# Antibody variants against a bacterial transcriptional repressor

The target is a transcriptional repressor from Alphaproteobacteria, or possibly one domain of it.

Target sequence: MRDGLTRNETEVLALLRAADGPMSAYQLLSQMQHGPGAVAPPTVYRALKGLEDAGLVRKIETLRAWAAVKTDASGVVVICDDCGTVRTVTAPNLFETLHQSLEAEGFTEARQTIEVHGSCSDCTAGHRA

The site spans helices, strands and loops, and the binder is an antibody Fv.

Starting sequences: VH: QVQLQESGPGLVKPSQTLSLTCSFSGFSLKSSIHAVGWIRQPSGKGLEWLAHIDGRGNTDYNPSLKSRLTISKDTSKNQVSLKITSVTAADTAVYFCAHYFANNYDFQYWGQGTLVTVSS VL: DIQMTQSTSSLSASVGDRVTITCRASQSTSAYVNWYQQKPGKAVKLLIYGVSVLESGVPSRFSGSGSGTDYTLTISSLQQEDFATYFCQQYYNNQFTFGQGTKLEIK

Modelled complex:
Amino acid sequence: MRDGLTRNETEVLALLRAADGPMSAYQLLSQMQHGPGAVAPPTVYRALKGLEDAGLVRKIETLRAWAAVKTDASGVVVICDDCGTVRTVTAPNLFETLHQSLEAEGFTEARQTIEVHGSCSDCTAGHRA
Amino acid sequence: QVQLQESGPGLVKPSQTLSLTCSFSGFSLKSSIHAVGWIRQPSGKGLEWLAHIDGRGNTDYNPSLKSRLTISKDTSKNQVSLKITSVTAADTAVYFCAHYFANNYDFQYWGQGTLVTVSS
Amino acid sequence: DIQMTQSTSSLSASVGDRVTITCRASQSTSAYVNWYQQKPGKAVKLLIYGVSVLESGVPSRFSGSGSGTDYTLTISSLQQEDFATYFCQQYYNNQFTFGQGTKLEIK
């Protein structure tokens, strides 16, 4: 891990940590446009890449958005299609099982990403009663 | 797998209302993370955005056409509708619907388009 | 309001050529610029989003760049399947705005 964060990385990380959910690069760009020295989209993507390489943020591929990493554990990202809530569910056995299966097939994985779309309990509670 | 398909009348007379339907699968407009937009293309011309609607029912319209446009959704049928009132020959175009994730603002999946001709 | 201008409406090129298609915004907004490919009889396809990021499944010979008011789409070594019409697009102030398109034709 390289020394220190850049100014833009520090600001992006702060925005993501303060957010109630993942943010797109467009949302980050919009909130970084205060004062002279306007920020361009490639600057935001470079900052996100640097933070991702540092393990401080995670890209949510199906939303094309980013969230601050809040735990070190491997996790499945779950997305509620009804309310938009996003959270991480810890599933270390799932990731290890997948890794072992791919290794048995001779595939060298670089990383795993598992995202599940569905409905959270709050959004289905009224229908189950 | 996201798919969208447009349907429309093919031929509409001037001054009438044009009604278009986008039927889609692979996502739901129950969720605020999805949105559908309408874009049109007159023959030999560029693309013109018309309107969009997201899963919360928020809408925006092309300001130059806003007085003539109405977008709506039927979430249970996975459909989005567009109406254009008082049509003229200038409304002759291929009409596309397209999906985007809210807050990303790039049209990731498009229908094949449906031709609408405004003619007497 | 922002206008997006593609000053070249048609461009002729040969397979293997390096091709650059330009798009100019009427003012600098630090806005999100995307690129699309349209072929007759096919659905419009997103190529590049956020100025420079390739959409999944798009060949690496496509690239995007730009800032301020000037944006480009580059095809480093043109292939037969790349003959199409290309559009830039911006979202700003709750509006989507497309360029007029640049048709890339076989020479």

The target's helices present Tyr26, Pro41, Pro42 and Tyr45. The site continues across Leu63 and Arg64 to the stretch from Asp81 to Gly84. Numbering runs sequentially along each chain and follows no antibody scheme. Binder residues are labelled heavy-chain or light-chain, and all other numbered residues are the target's.

Each step makes one or more swaps in the parent sequence, the best design up to that point. However plausible they look, all structures and binding effects here are computed rather than measured.

1. Q: Does heavy-chain N103D damage the interface with the target?

A: Yes, binding is predicted to suffer, and the parent sequence stays. Heavy-chain Asn103, in CDR-H3, hydrogen-bonds through its backbone to Ser24 and rests against Gln27. Aspartate has a similar shape, so its charge may be the difficulty, but the variant cannot be placed reliably enough to tell.

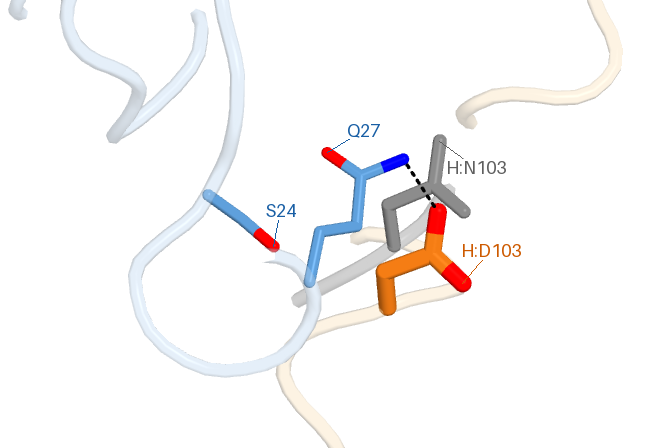
Heavy-chain N103D, with the old side chain in gray, the new one in orange, and target Ser24 and Gln27 in blue. Dashes in these pictures mark polar contacts in a single prediction; a bond that most other predictions lack is treated as absent in the text.

2. Q: Might the heavy-chain N103R variant be expected to bind more poorly?

A: Yes, poorer binding is expected, and the swap is dropped. With no trustworthy structure, the fate of the Ser24 and Gln27 contacts is unknown. Since both charges fare badly, this position may prefer a compact, neutral side chain.

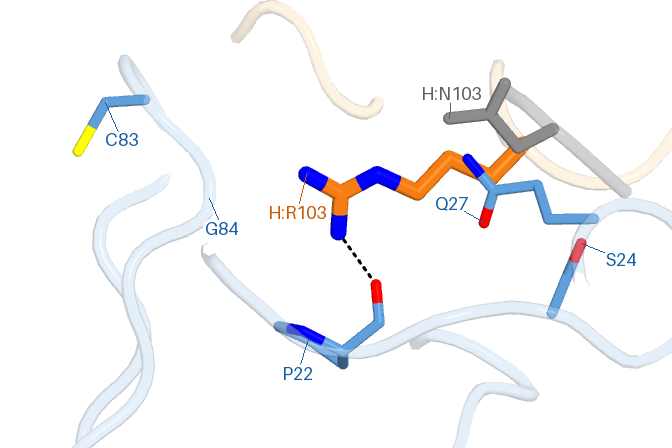
Heavy-chain N103R, shown with target Pro22, Ser24 and Gln27.

3. Q: Would the light-chain S52R variant bind better or worse than the parent sequence?

A: Worse, by prediction, so serine stays. Light-chain Ser52, in CDR-L2, only grazes Pro42. A long, charged arginine may be hard to accommodate there, though the modelled complex is too uncertain to show why.

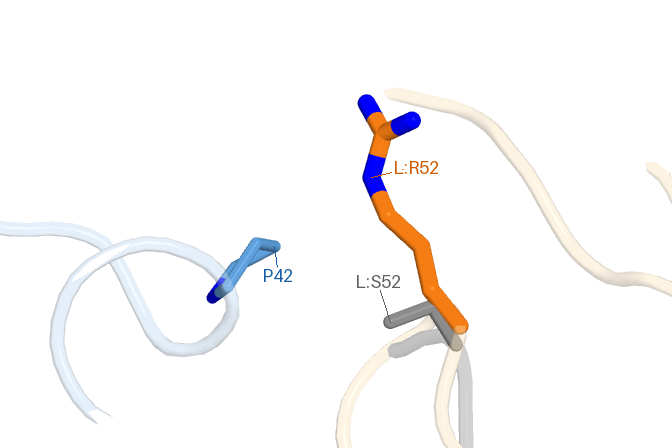
Light-chain S52R, shown with target Pro42.

4. Q: True or false: heavy-chain S31T strengthens binding.

A: False; predicted binding is essentially unchanged, and the swap is not kept. Heavy-chain Ser31, in CDR-H1, lies against Asp81 and hydrogen-bonds with its backbone. Threonine, larger by a methyl group, keeps the packing without the bonds, which suggests that they contribute little here.

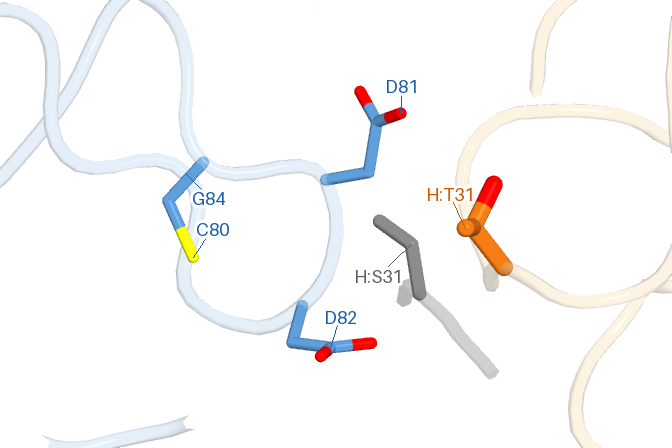
Heavy-chain S31T, shown with target Cys80, Asp81 and Asp82.

5. Q: Imagine a binder differing from the parent sequence only by light-chain E55Y. How would its affinity compare?

A: Computed affinity is comparable, and the parent sequence stands. Light-chain Glu55, in CDR-L2, forms a salt bridge with Arg64, which tyrosine merely brushes. Elsewhere, the backbone bond to Asp81 passes from heavy-chain Ser31 to heavy-chain Ser32, which also bonds to the Asp82 backbone, and light-chain Asn34 gains a hydrogen bond to Tyr26. These shifts may offset the lost charge pair.

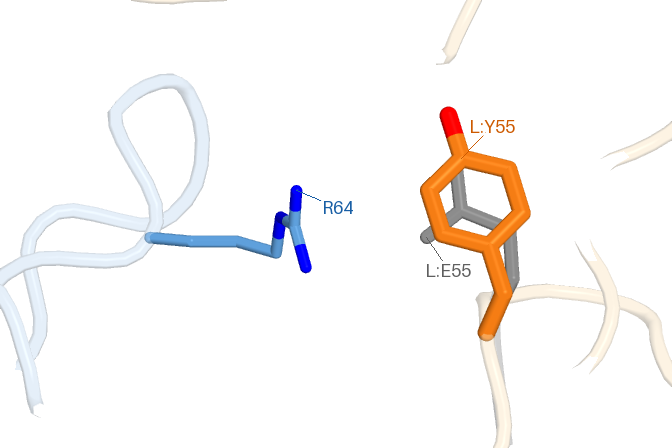
Light-chain E55Y, shown with target Arg64.

6. Q: Would the heavy-chain N104E variant outcompete the parent sequence for the target?

A: No, it is predicted to lose and is set aside. Heavy-chain Asn104, in CDR-H3, hydrogen-bonds to the Leu63 backbone. Glutamate is longer and lacks the amide's hydrogen-bond donor, a possible cause that cannot be checked without a dependable structure.

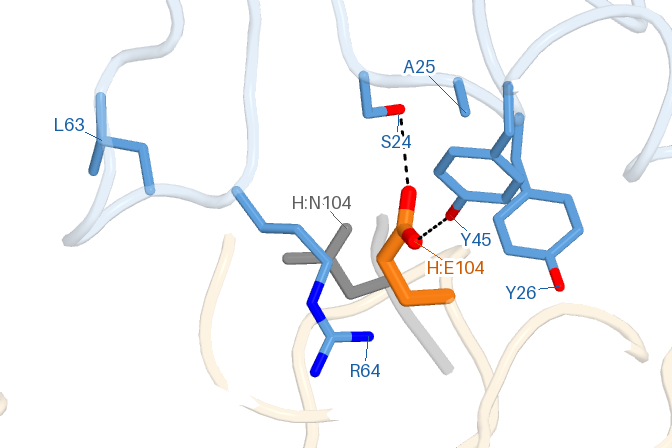
Heavy-chain N104E, shown with target Ser24, Tyr26, Leu63 and Arg64.

7. Q: Does heavy-chain I33H + light-chain V53Q damage the interface?

A: No, predicted binding improves greatly, and this becomes the parent sequence. In CDR-H1, heavy-chain Ile33 packs against Leu63. Histidine keeps that contact, reaches Gly84 and hydrogen-bonds to its backbone. In CDR-L2, light-chain Gln53 lies against Tyr45, as valine does. The gain comes despite lost hydrogen bonds from heavy-chain Ser31 to the Asp81 backbone and from heavy-chain Asn104 to the Leu63 backbone. Reaching Gly84 is a plausible contributor, but neither swap is tested alone.

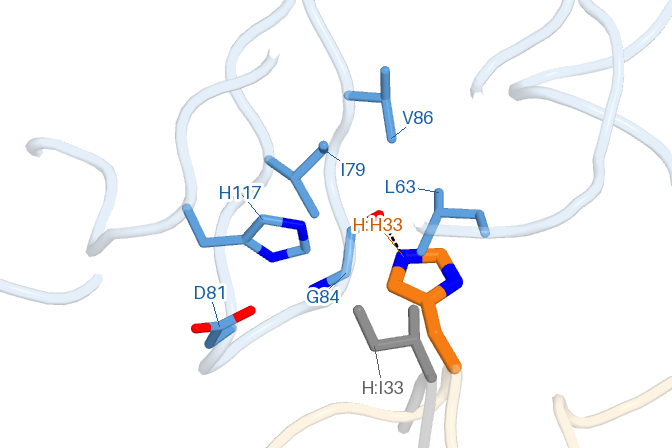
Heavy-chain I33H, shown with target Leu63, Ile79, Gly84 and Val86.

8. Q: Might the heavy-chain H33L variant bind more poorly?

A: No; similar binding is expected, and histidine is retained. Leucine still fits against Leu63 and Gly84, though its side chain cannot hydrogen-bond. Heavy-chain Ser31 regains its Asp81 bond and touches Asp82, heavy-chain Asn104 moves its bond from the Arg64 backbone to that of Leu63, and heavy-chain Phe101 leaves Arg64. Packing against Gly84 may matter more than bonding to it, or these adjustments may compensate.

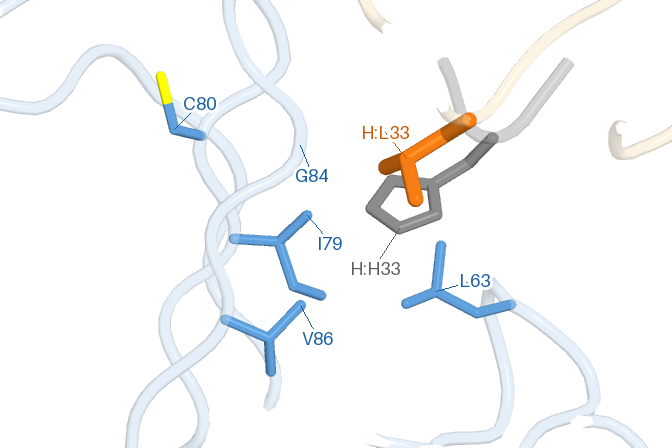
Heavy-chain H33L, shown with target Leu63, Ile79, Gly84 and Val86.

9. Q: Would the light-chain G50Y variant bind better or worse than the parent sequence?

A: Worse, as modelled, so glycine stays. Light-chain Gly50, in CDR-L2, sits just within reach of Pro41, Pro42 and Tyr45. Tyrosine adds contact with Ala25, but neighbouring light-chain Tyr49 comes off Tyr45, suggesting crowding. Heavy-chain Phe101 also leaves Arg64, and heavy-chain Asn104 switches its bond from Arg64 to Leu63. A new salt bridge between heavy-chain Lys30 and Asp82 does not make up the difference.

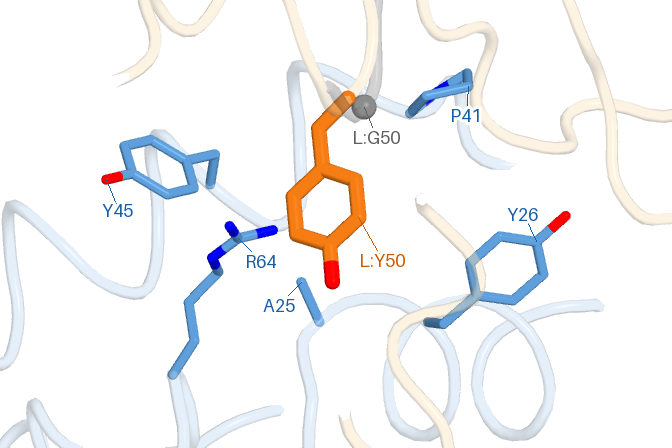
Light-chain G50Y, shown with target Ala25, Pro41 and Tyr45.

10. Q: True or false: light-chain A31S + Y49A strengthens binding.

A: False; predicted binding gets weaker, and neither swap is kept. In CDR-L1, light-chain Ala31 skims Pro41, while serine skims both Pro41 and Tyr26. Light-chain Tyr49, a framework residue, packs against Tyr45 and Arg64, whereas alanine hardly reaches even Arg64. Heavy-chain Gln108 settles against that arginine instead. Losing the aromatic ring is the likelier cause, although the paired swaps leave this unproven.

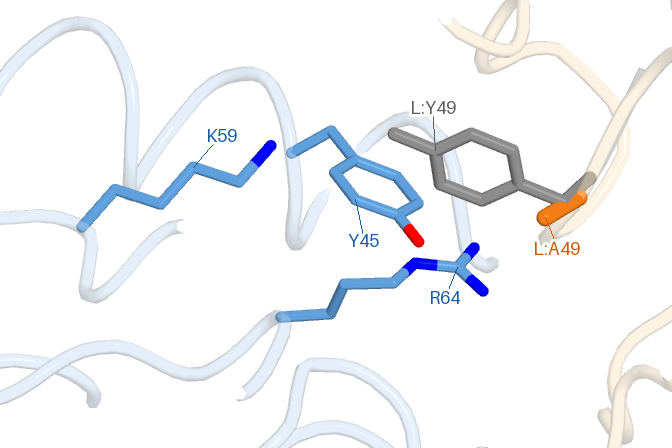
Light-chain Y49A, shown with target Tyr45, Lys59 and Arg64.

11. Q: Imagine the parent sequence with only heavy-chain N104S changed. How would its affinity compare?

A: Lower affinity is predicted, so asparagine remains. In this parent sequence, heavy-chain Asn104 hydrogen-bonds to the Arg64 backbone. Serine makes only faint contact with Ser24 and Arg64 and is probably too short to bond. With glutamate also disfavored, the position seems to suit both the length and the neutral amide of asparagine.

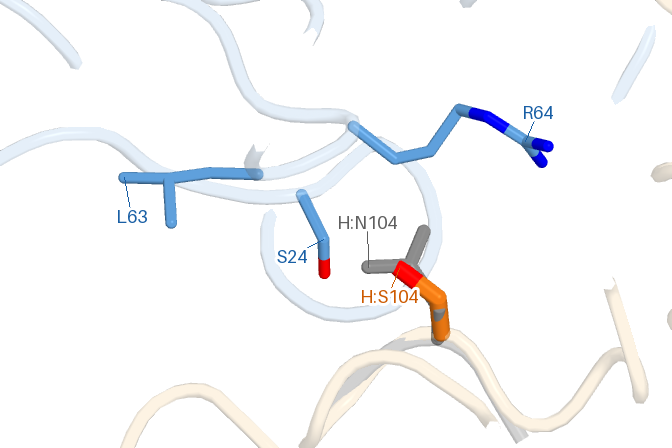
Heavy-chain N104S, shown with target Ser24, Leu63 and Arg64.

12. Q: Would the heavy-chain Q108D variant outcompete the parent sequence?

A: Plausibly not; they are predicted to be evenly matched, and glutamine stays. Heavy-chain Gln108, in CDR-H3, scarcely meets Arg64, while aspartate forms a salt bridge with it. Arg64 already pairs with heavy-chain Asp106 and light-chain Glu55, so another acid may add little.

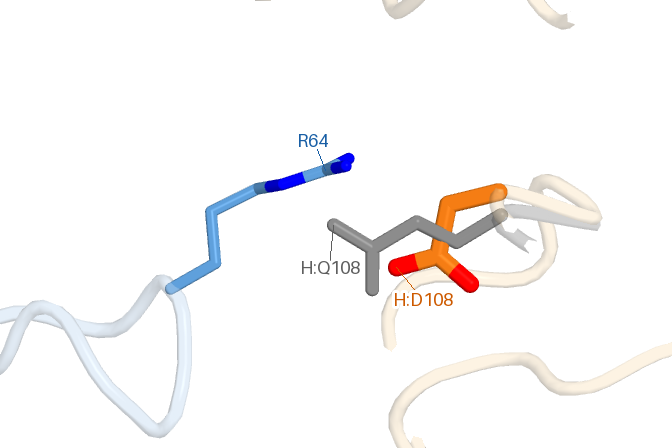
Heavy-chain Q108D, shown with target Arg64.

13. Q: Does heavy-chain S32P damage the interface?

A: No, it is predicted to benefit binding and joins the parent sequence. Heavy-chain Ser32, in CDR-H1, has only glancing contact with Cys83 and Gly84, and proline packs against both. Its ring offers nonpolar surface and restricts the backbone, which may hold the loop in a suitable shape.

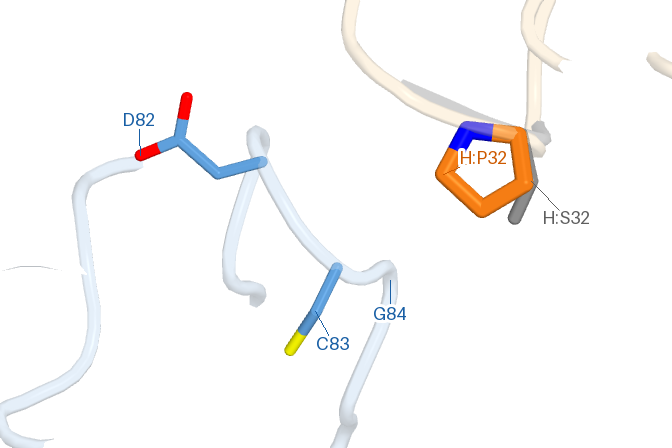
Heavy-chain S32P, shown with target Asp82, Cys83 and Gly84.

14. Q: Might the light-chain Y32F variant bind more poorly?

A: No; it is expected to bind better, and the swap is carried forward. Light-chain Tyr32, in CDR-L1, rests on Tyr26 and Pro41 and hydrogen-bonds to Tyr45. Phenylalanine gives up that bond, keeps the packing and extends it to Ala25, Leu29 and Tyr45. This largely hydrophobic patch seems to prefer a ring with no hydroxyl to bury.

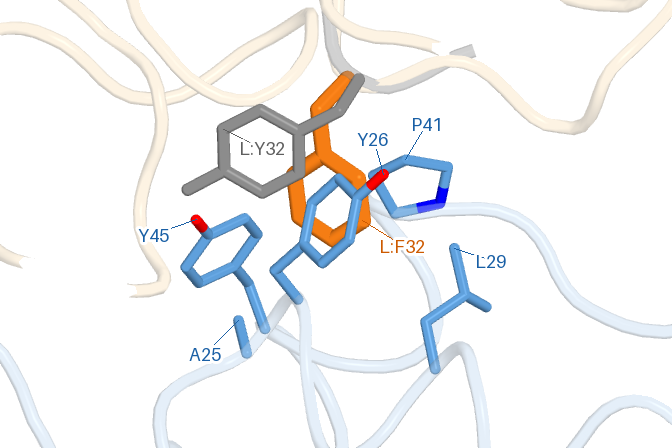
Light-chain Y32F, shown with target Ala25, Tyr26, Leu29, Pro41 and Tyr45.

15. Q: Would the light-chain F32Y + G50Y variant bind better or worse than the parent sequence?

A: Far worse, by prediction, and both swaps are dropped. Light-chain Tyr32 keeps the phenylalanine's contacts except for Tyr45. Light-chain Tyr50 presses against Ala25, Tyr26 and Tyr45, where glycine makes little contact, and light-chain Tyr49 again loses Tyr45. Heavy-chain Asn104 loses its hold on Arg64, although light-chain Tyr91 gains a backbone hydrogen bond to Tyr26. Steps 9 and 14 disfavor each tyrosine separately, so both probably contribute.

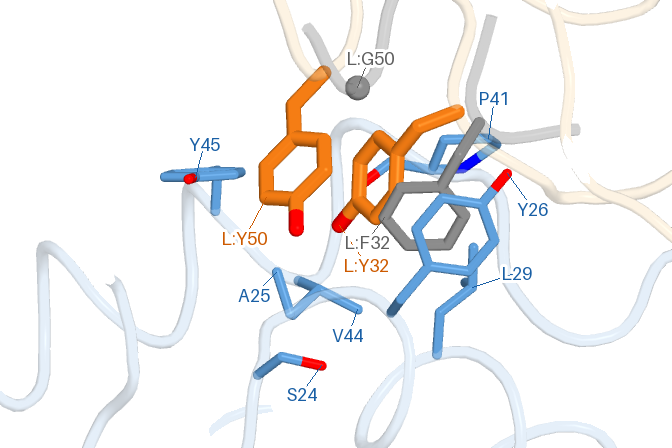
Light-chain F32Y + G50Y, shown with target Ala25, Tyr26, Leu29, Pro41 and Tyr45.

16. Q: True or false: heavy-chain S31Y + D106Y strengthens binding.

A: False; computed binding is much weaker, and the parent sequence stands. Heavy-chain Tyr31 still touches Asp81 but lacks the serine's backbone bond. Beside it, heavy-chain Pro32 comes away from Cys83 and Gly84, and heavy-chain His33 loses its Gly84 bond. In CDR-H3, replacing heavy-chain Asp106 reduces a salt bridge with Arg64 to a hydrogen bond. A displaced CDR-H1, the missing charge or both could be responsible.

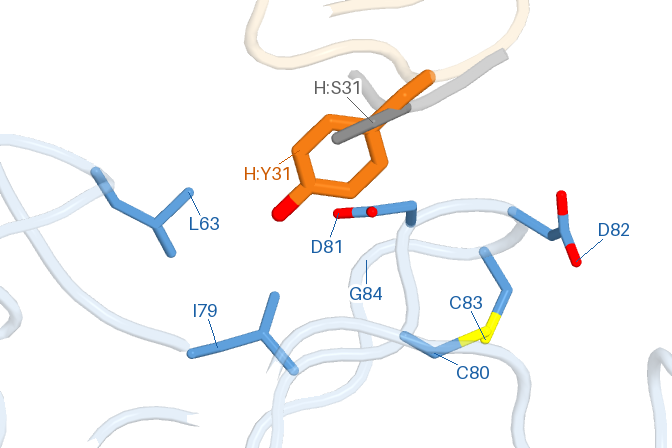
Heavy-chain S31Y, shown with target Asp81, Asp82, Cys83 and Gly84.

17. Q: Imagine a binder differing from the parent sequence only by heavy-chain H33R. How would its affinity compare?

A: Lower affinity is expected, so histidine stays. Arginine preserves the Leu63 contact and the bond to the Gly84 backbone but no longer packs against Gly84. Heavy-chain Lys30 gains a salt bridge with Asp82, again without rescuing the variant. Taken with the leucine result, this suggests that close fit matters more here than the hydrogen bond.

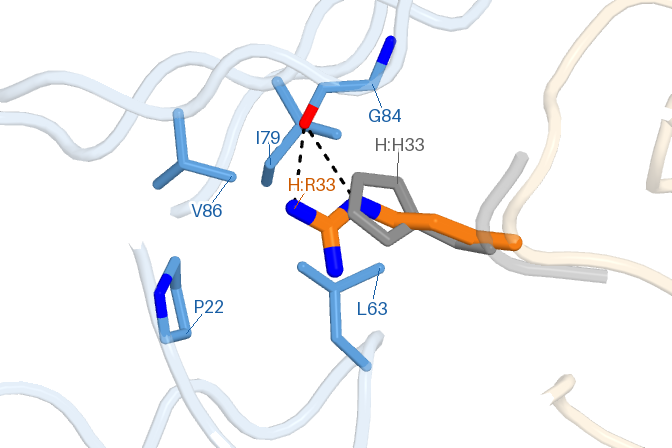
Heavy-chain H33R, shown with target Leu63, Ile79, Gly84 and Val86.

The best design overall carries heavy-chain S32P + I33H and light-chain Y32F + V53Q. It is predicted to bind far better than the starting design, and its interface is modelled with confidence.

Final sequences: VH: QVQLQESGPGLVKPSQTLSLTCSFSGFSLKSPHHAVGWIRQPSGKGLEWLAHIDGRGNTDYNPSLKSRLTISKDTSKNQVSLKITSVTAADTAVYFCAHYFANNYDFQYWGQGTLVTVSS VL: DIQMTQSTSSLSASVGDRVTITCRASQSTSAFVNWYQQKPGKAVKLLIYGVSQLESGVPSRFSGSGSGTDYTLTISSLQQEDFATYFCQQYYNNQFTFGQGTKLEIK

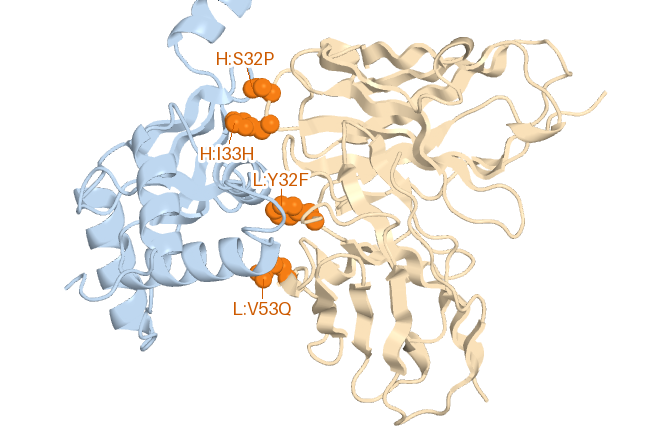
The whole final complex, with the target in pale blue, the binder in pale orange and the side chains that differ from the start as orange spheres.

Against the target's helices, the predictions favor aromatic packing: light-chain Phe32 on the hydrophobic patch from Ala25 to Tyr45, and light-chain Tyr49 across Tyr45 and Arg64, with light-chain Gly50 apparently leaving it room. Heavy-chain Tyr105 and light-chain Tyr91 also cover Tyr26 but are untested, and light-chain Gln53 meets Tyr45 with its own contribution unknown.

Around Leu63, Cys83 and Gly84, they favor heavy-chain Pro32 followed by a close-fitting histidine or leucine. In CDR-H3, they favor neutral amides at heavy-chain Asn103 and Asn104. The acid at heavy-chain Asp106 is probably worth keeping opposite Arg64, though it is never changed alone.

The predictions argue against bulk at light-chain position 50, a missing ring at light-chain 49, charge at heavy-chain 103, glutamate or serine at heavy-chain 104, arginine at heavy-chain 33 or light-chain 52, and paired tyrosines at heavy-chain 31 and 106. Overall, they favor snug packing over extra salt bridges.